Interface preferences of an antibody Fv designed against a HicA family toxin

The target is an addiction module toxin of the HicA family from the Parcubacteria group, and the sequence used may represent one domain of it. The site spans a helical face and the neighbouring strands and loops, where charged side chains lie among several valines.

Target sequence: MPRFGRKVFSGEETVKILVKHFGFETVKTKGSHVKCRKEVDGRRITTIVPQHKELAPGTFLSALDLAEVTKEKFLIVANKKRK

Starting Fv: VH: DVQLQESGPSLVKPSQTLSLTCSVTGDSISSGRWSWIRKFPGNRLEYMGYVDSQGDTEYNPSLKSRISITRDTSKNQYYLDLNSVTTEDTATYYCANLARFYWGQGTLVTVSA VL: DIVLTQSPATLSVTPGNSVSLSCRASQSVSGLLHWYQQKSHESPRLLIKYGDDLASGIPSRFRGRGRGTRFRLSINSVETEDFGMYFCQQSLSGLSTFGGGTKLEIK

Co-folded model of the target and the binder:
Amino acid sequence: MPRFGRKVFSGEETVKILVKHFGFETVKTKGSHVKCRKEVDGRRITTIVPQHKELAPGTFLSALDLAEVTKEKFLIVANKKRK
Amino acid sequence: DVQLQESGPSLVKPSQTLSLTCSVTGDSISSGRWSWIRKFPGNRLEYMGYVDSQGDTEYNPSLKSRISITRDTSKNQYYLDLNSVTTEDTATYYCANLARFYWGQGTLVTVSA
Amino acid sequence: DIVLTQSPATLSVTPGNSVSLSCRASQSVSGLLHWYQQKSHESPRLLIKYGDDLASGIPSRFRGRGRGTRFRLSINSVETEDFGMYFCQQSLSGLSTFGGGTKLEIK
């Protein structure tokens, strides 16, 4: 049986989760995009998250890929924080 | 436990450079973003700028021509230099790491002739 | 700059009553909005992080809520130690900004 509709994340939710749970900090914000950066052993990991109310699936997955965060790990954390 | 402690002069004359040190214990400044924040008389808080783990900086545009934030990872310290001060720079200065919610105790610096 | 506007500037309350403090952002802060208490001659004390997460060691009478541009801090059954200044802070921009504060005082 099909289940309920799939969760679509907003840009705000994605940024909040990356910052709160994956060790990112925001850097200069330009326009509707938020740049998030994490430093690991002198290496910078950078992702950019558009601030749309609903991120297209490809945009969401690209942001996670650039963040080096798997969708599975992201969803585990996102479900804990939805109260 | 992590502690941030400001040190430096409490009185600076106009036109001089205000120089402060933040000494950090219990955590390494080789990672994270390390900031200076000041509170003016009247309780207004101003974020002055930061230095990050790679030594890159970002400064409040209102201070950009006068401010320098540097670090010495071997001493686990970072520094504020504010040039050409006026009486309007009188404030309590805090070192902080806001992403980790650390604040120093604050140090009052008075700029007076 | 993201401007944070706190209201009211001063809030008078009798201990035992409840209050709500407002912080409005000039643009969305992606839920990266934090609340501090500051008493005279002390450093800011973190109360609420990320809009609604109670900080460690903070009594449950403090509650944060909000998203987007509108955030509130509630204090249920105000106690005498709760009087002082309250600030909101956003951490979305690389340079944080702070609200102008709300003074909570005894009525």

Residues are numbered sequentially along each chain, not by an antibody scheme. Binder residues are marked heavy or light, and unmarked residues belong to the target. At the start, the light chain meets the helix from Glu12 to Lys20, the heavy chain reaches Glu39 and Arg44 on the strands, and both touch the loop from Glu25 to Lys28. All structures and effects on binding come from computational prediction, and none is measured. Each variant is built on and compared with the best design so far, called the reference, and its replacements are kept only if it ranks higher.

Variant 1. The replacement is heavy Asp52 to Thr in CDR-H2, where the aspartate forms a salt bridge with Arg44 but lies near the like charge of Glu39. The variant ranks lower than the starting design. Threonine makes no stable contact with the target, which suggests that losing the salt bridge costs more than relieving the repulsion returns.

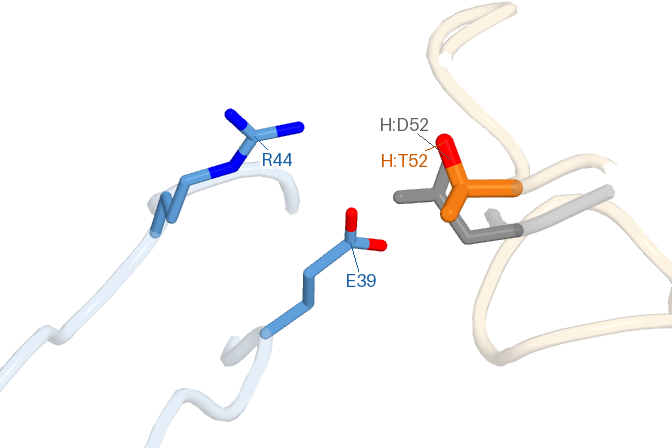
Heavy Asp52 to Thr beside Glu39 and Arg44, with the old side chain gray, the new one orange and target residues blue. Here and below, any dashes link polar atoms that lie close in one sampled model; the text counts only contacts that most of the models share.

Variant 2. Heavy Asp52 to Glu is combined with heavy Glu58 to Asp, altering the partner of Arg44 and a CDR-H2 residue that rests against Lys28. This design is predicted to bind more tightly and becomes the reference. Heavy Glu52 forms a salt bridge with Arg37, while heavy Asp58 only grazes Lys28. Heavy Ser53 gains hydrogen bonds to Arg44, and heavy Gln54 loses one to the Gly42 backbone. The longer acid at heavy 52 may place its charge more favourably, although neither replacement is tested alone.

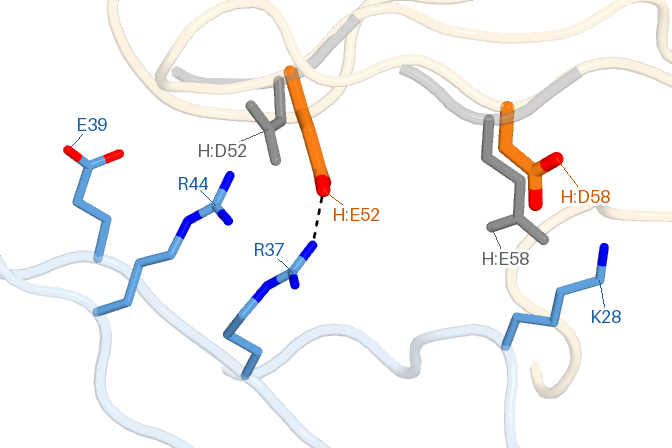
Heavy Asp52 to Glu and heavy Glu58 to Asp, with Lys28, Arg37, Glu39 and Arg44.

Variant 3. Light Ser28 to Arg changes a CDR-L1 residue that hydrogen-bonds to Glu12 on the helix. The result is a better predicted binder and is carried forward. Arginine lies against Glu12 and forms a salt bridge with it, so the gain probably comes from pairing an exposed acid with a long, positive side chain.

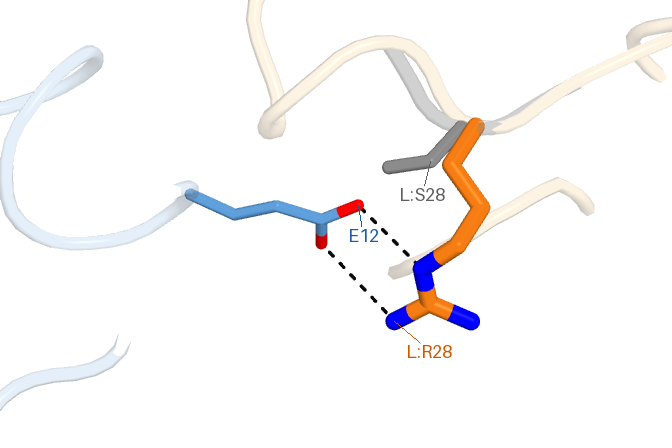
Light Ser28 to Arg beside Glu12.

Variant 4. The replacements are heavy Arg33 to Tyr, heavy Asp56 to Trp and light Asp53 to Phe. Heavy Arg33 pairs with Glu25 and bonds to the Thr26 backbone, heavy Asp56 pairs with Arg44, and light Asp53 with Lys20 and Lys81. The variant is far inferior by the score, and its placement on the target is uncertain. Exchanging three charged partners for bulky aromatics plausibly spoils the charge complementarity, but their separate effects are unknown.

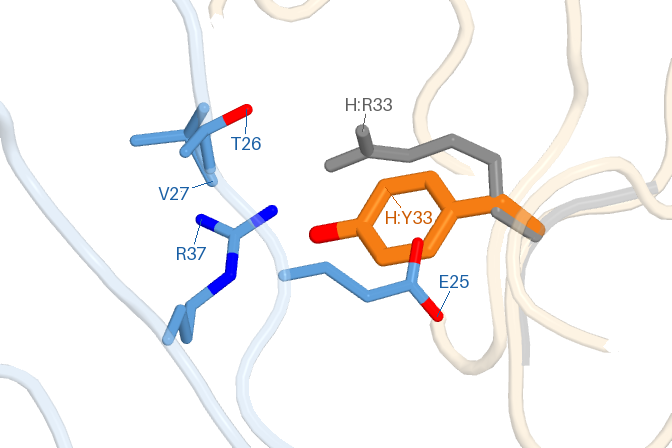
Heavy Arg33 to Tyr, laid onto the earlier design's pose, with Glu25, Thr26, Val27 and Arg37.

Variant 5. Heavy Gly32 to Glu, light Gly31 to Lys and light Leu92 to Glu are made together. The glycines brush Glu25 and Lys16 respectively, while the leucine contacts Val34 and bonds through its backbone to Thr26. Predicted binding is much weaker, and no reliable complex emerges. Each former glycine may now bring a charge close to a like one, and an acid would be a poor neighbour for the nonpolar Val34.

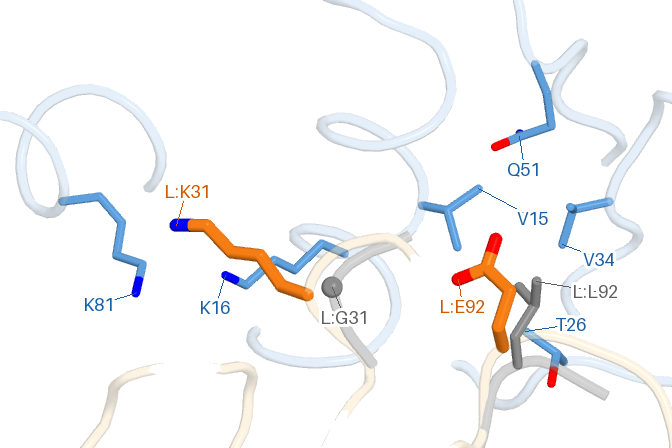
Light Leu92 to Glu and light Gly31 to Lys, laid onto the earlier design's pose, with Val15, Lys16, Thr26, Val34, Gln51 and Lys81.

Variant 6. Light Leu32 to Pro and light Tyr50 to Phe both face the helix. The leucine touches Lys16 and Val19, and the tyrosine lies against Val19 and Lys20, with its backbone bonded to Lys16. The pair ranks far lower and cannot be positioned with confidence. Proline may distort CDR-L1 and reduce nonpolar contact, though a cost from the missing tyrosine hydroxyl cannot be excluded.

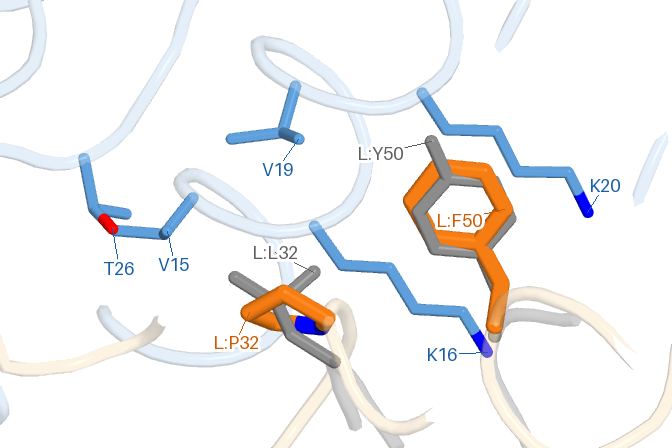
Light Tyr50 to Phe and light Leu32 to Pro, with Val15, Lys16, Val19, Lys20 and Thr26.

Variant 7. Light Ser93 to Thr adds a methyl group to a CDR-L3 residue in marginal contact with Thr26. The ranking is essentially unchanged, so serine stays. Threonine is equally peripheral, and its extra carbon apparently finds nothing useful to cover.

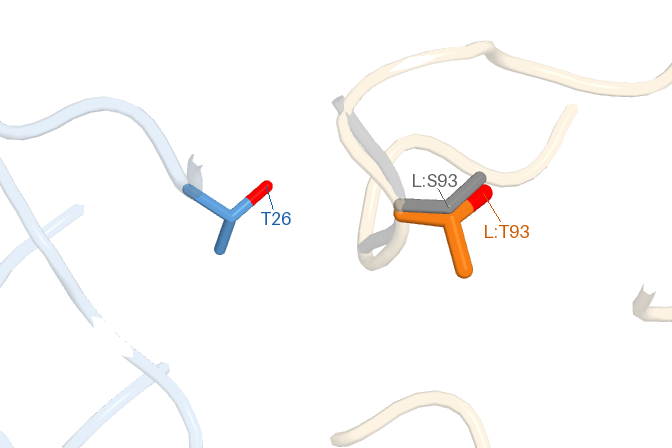
Light Ser93 to Thr beside Thr26.

Variant 8. Heavy Arg33 to Lys alters the CDR-H1 residue that pairs with Glu25, bonds to the Thr26 backbone and sits near the positive Arg37. The variant is predicted to bind about as tightly as the reference and is not kept. Lysine retains the Thr26 bond, touches Glu25 and Val27, and bonds to Glu25 through its backbone. Heavy Ser31, Tyr50 and Gln54 all gain contacts, while light Ser30 loses Val15. These shifts, with less repulsion from Arg37, may offset the lost salt bridge.

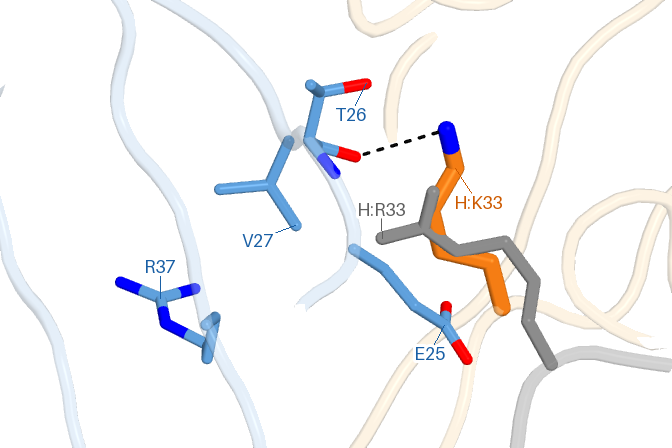
Heavy Arg33 to Lys, with Glu25, Thr26, Val27 and Arg37.

Variant 9. Light Arg28 to Gln puts a neutral amide in place of the salt-bridge partner of Glu12. This is a poorer predicted binder. Glutamine still lies against Glu12 and hydrogen-bonds to it, which implies that the charge of arginine contributes something beyond its reach.

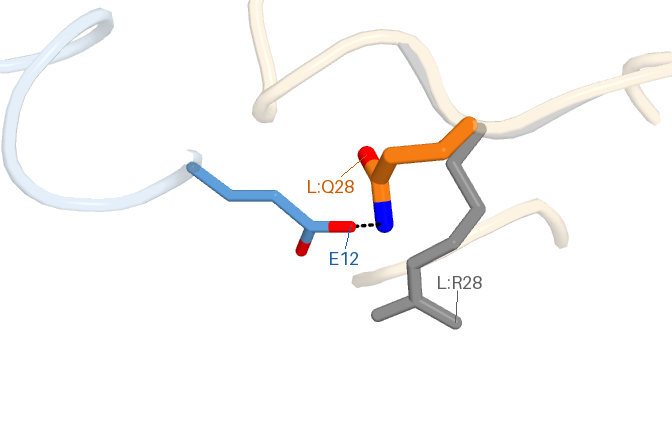
Light Arg28 to Gln beside Glu12.

Variant 10. Heavy Ser53 to Gly accompanies light Leu92 to Phe. The serine hydrogen-bonds to Glu39 and Arg44, and the leucine contacts Thr26 and Val34. The variant ranks level with the reference, which stands. Phenylalanine preserves both leucine contacts, whereas glycine makes only a backbone bond to Glu39. The heavy chain gains Glu39 contacts at positions 31 and 32, but heavy Glu52 approaches that like charge and light Ser30 loses its bond to Gln51. Gains and losses appear to cancel.

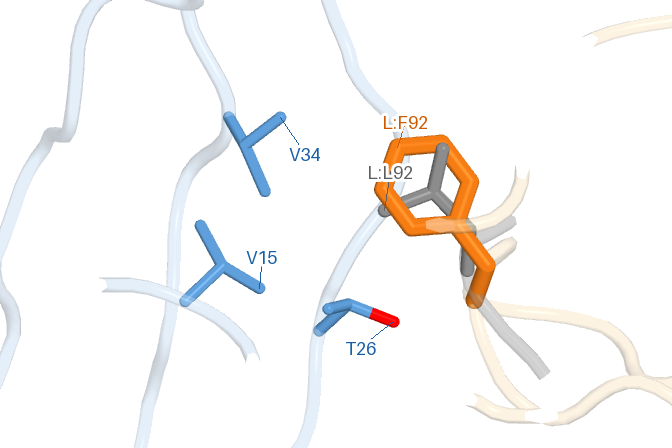
Light Leu92 to Phe, with Val15, Thr26 and Val34.

Variant 11. Light Tyr50 to Thr changes the CDR-L2 residue that covers Val19 and Lys20. The variant is predicted to bind far more weakly. Threonine keeps the backbone bond to Lys16 and the contact with Lys20 but no longer reaches Val19, and added packing by heavy Ser31, heavy Gln54 and light Asp53 does not compensate. A broad ring probably fits this helical surface in a way that a short, branched side chain cannot.

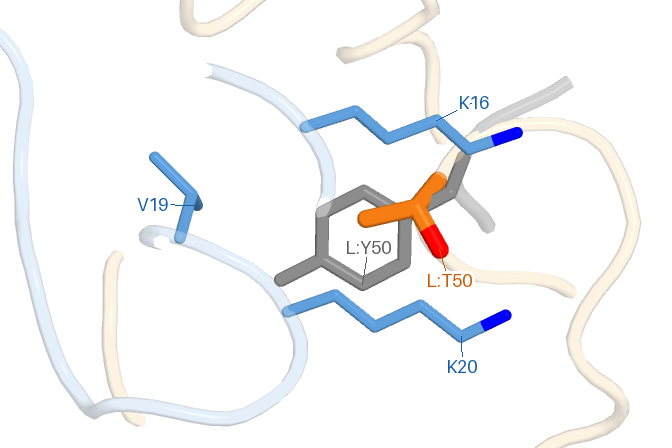
Light Tyr50 to Thr, with Lys16, Val19 and Lys20.

Variant 12. Heavy Arg33 to Tyr is joined by light Arg28 to His and light Ser30 to Pro. The arginines pair with Glu25 and Glu12 respectively, and the serine touches Glu12, Val15 and Gln51. The design ranks far lower, with no dependable binding geometry. Loss of two positive charges and a constrained CDR-L1 are both plausible causes. Heavy Tyr33 also appears in variant 4, but neither case isolates it.

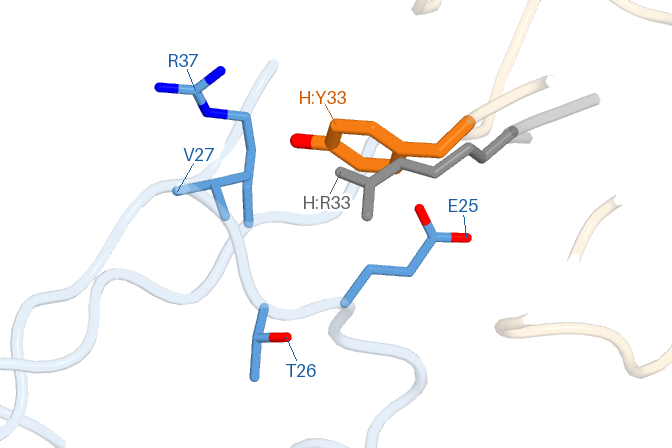
Heavy Arg33 to Tyr, with Glu25, Thr26, Val27 and Arg37.

Variant 13. Light Tyr50 to Lys exchanges the ring over Val19 and Lys20 for a flexible, charged chain. A much poorer predicted binder results, and its contacts cannot be assigned reliably. As with threonine, the missing ring is a likely cause, perhaps compounded here by repulsion from Lys16 and Lys20.

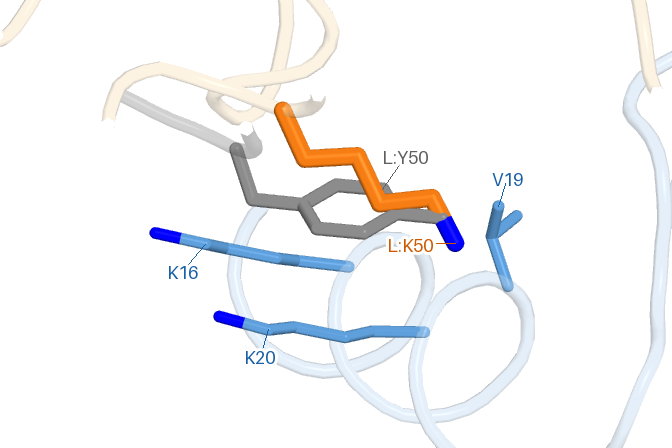
Light Tyr50 to Lys, with Lys16, Val19 and Lys20.

Variant 14. Light Arg28 to Ser and light Ser93 to Asn alter the charged partner of Glu12 and a residue that skims Thr26. The variant is inferior by the score. Light Ser28 offers Glu12 only a hydrogen bond, while light Asn93 gains a backbone bond to Thr26. Because the first replacement reverses variant 3, the lost salt bridge is the likelier explanation.

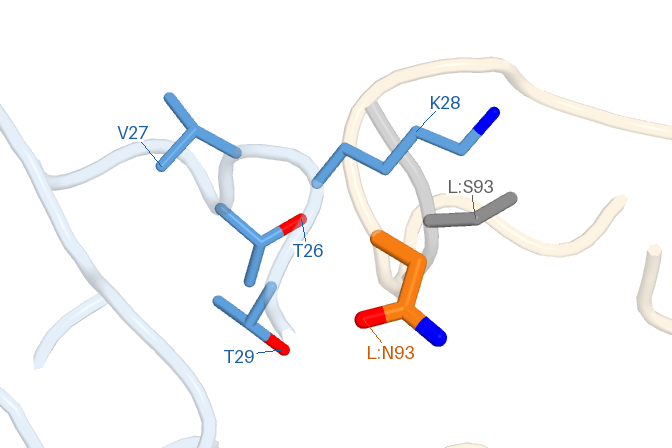
Light Ser93 to Asn, with Thr26, Val27, Lys28 and Thr29.

Variant 15. Light Arg28 to Ser, opposite Glu12, is now paired with light Ser91 to Asn, at a position whose backbone bonds to Thr26. The design is predicted to bind more weakly. That backbone bond survives, but the Glu12 salt bridge again gives way to a hydrogen bond. Light Asp52 gains a bridge to Lys16 and light Leu92 presses against Thr26, while heavy Arg33 loses its Glu25 bridge and light Leu32 its Lys16 contact. Removal of light Arg28 could be enough to explain the decline.

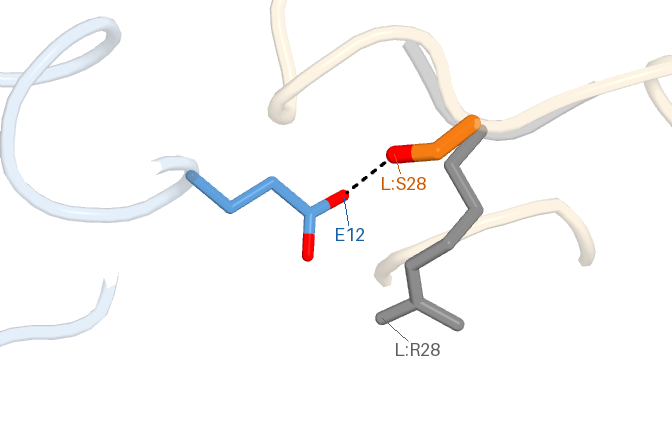
Light Arg28 to Ser beside Glu12.

Variant 16. Heavy Arg33 to Lys, light Ser30 to Gly and light Gly94 to Ala are made together. The arginine engages Glu25 and Thr26, the serine meets Glu12, Val15 and Gln51, and the glycine scarcely reaches Thr26. This variant ranks higher and becomes the reference. Heavy Lys33 still contacts Glu25 and Thr26, and it joins light Ala94 and heavy Glu52 around Val27, while light Gly30 only brushes Glu12. Heavy Ser31 meets Glu39 and heavy Tyr50 bonds to the Lys28 backbone, but light Tyr50 loses its Lys16 bond. Better enclosure of Val27 may explain the gain. Since lysine alone is neutral, one or both light replacements probably contribute.

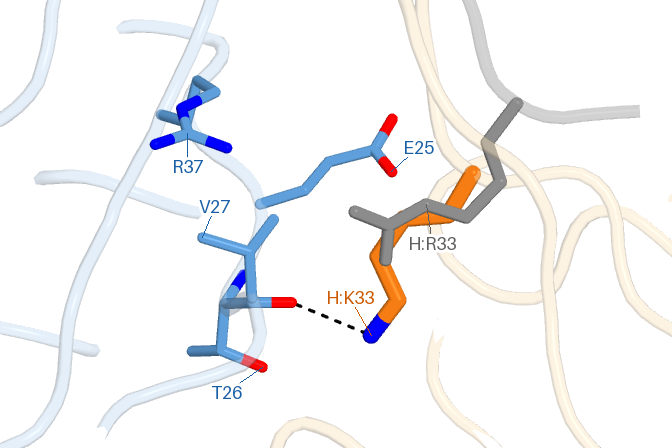
Heavy Arg33 to Lys, with Glu25, Thr26, Val27 and Arg37.

Variant 17. Light Leu92 to Tyr enlarges a residue that now touches Glu12, Val15 and Val34 and bonds to Thr26. Predicted binding is about the same, and leucine is retained. Tyrosine keeps Thr26 and Val34 and adds packing and a hydrogen bond with Gln51. It gives up Glu12 and Val15, and light Leu32 also loses Val15, so the exchange seems even.

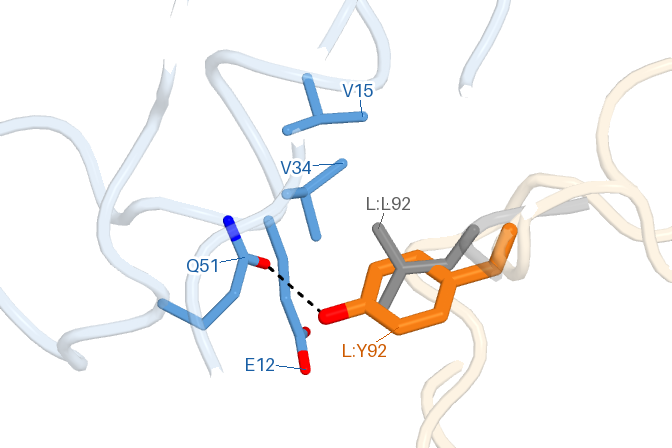
Light Leu92 to Tyr, with Glu12, Val15, Val34 and Gln51.

Variant 18. Light Arg28 to Ser is combined with light Leu92 to Tyr, changing the salt-bridge partner of Glu12 and the leucine beside Glu12, Val15 and Val34. The variant is comparable by the score and is not adopted. Serine hydrogen-bonds to Glu12, and tyrosine behaves as in variant 17. The contacts do not explain why losing arginine is tolerated here, and its value may depend on the surrounding residues.

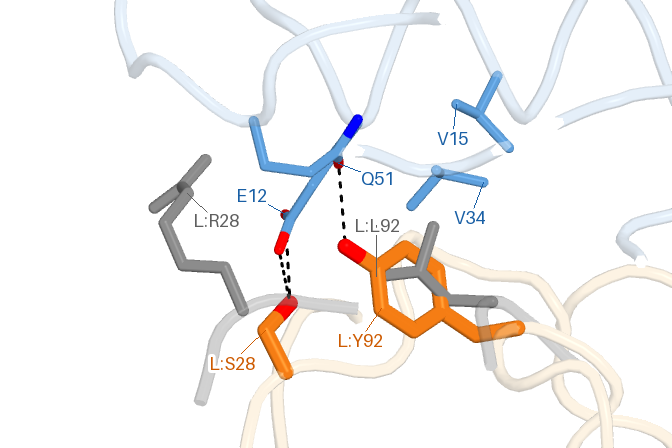
Light Leu92 to Tyr and light Arg28 to Ser, with Glu12, Val15, Val34 and Gln51.

The best design is variant 16, which ranks far above the start and has a confidently predicted interface. Its heavy chain carries Arg33 to Lys, Asp52 to Glu and Glu58 to Asp, and its light chain carries Ser28 to Arg, Ser30 to Gly and Gly94 to Ala.

Final Fv: VH: DVQLQESGPSLVKPSQTLSLTCSVTGDSISSGKWSWIRKFPGNRLEYMGYVESQGDTDYNPSLKSRISITRDTSKNQYYLDLNSVTTEDTATYYCANLARFYWGQGTLVTVSA VL: DIVLTQSPATLSVTPGNSVSLSCRASQRVGGLLHWYQQKSHESPRLLIKYGDDLASGIPSRFRGRGRGTRFRLSINSVETEDFGMYFCQQSLSALSTFGGGTKLEIK

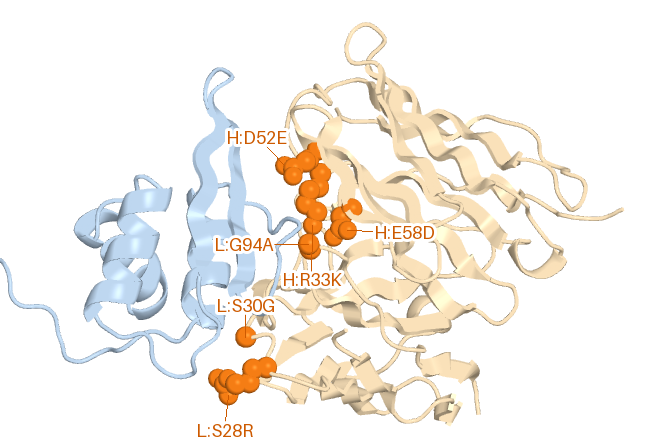
The whole final complex, with the target pale blue, the binder pale orange and side chains that differ from the start as orange spheres.

The predictions favour a binder that matches the target's charges while covering its valines. On the strands, this means acids at heavy 52 and 56 facing Arg37 and Arg44, with heavy Glu52 reaching both in the final complex. On the helix, it means an acid at light 53 for Lys20 and, in most backgrounds, arginine at light 28 for Glu12. Light Leu32 and light Tyr50 pack against this helix, and the tyrosine has the strongest support from single replacements.

At the central loop, the favoured arrangement is lysine or arginine at heavy 33, backbone hydrogen bonds from light 91 to 93 to Thr26, and a small nonpolar residue at light 94 against Val27, although that last feature is never tested alone. Light 92 accepts leucine or an aromatic ring against Val34. The predictions disfavour threonine at heavy 52 and threonine or lysine at light 50. With less certainty, because the replacements come in groups, they also argue against prolines in CDR-L1, aromatics in place of salt-bridge partners, and new charges beside like charges or nonpolar surface.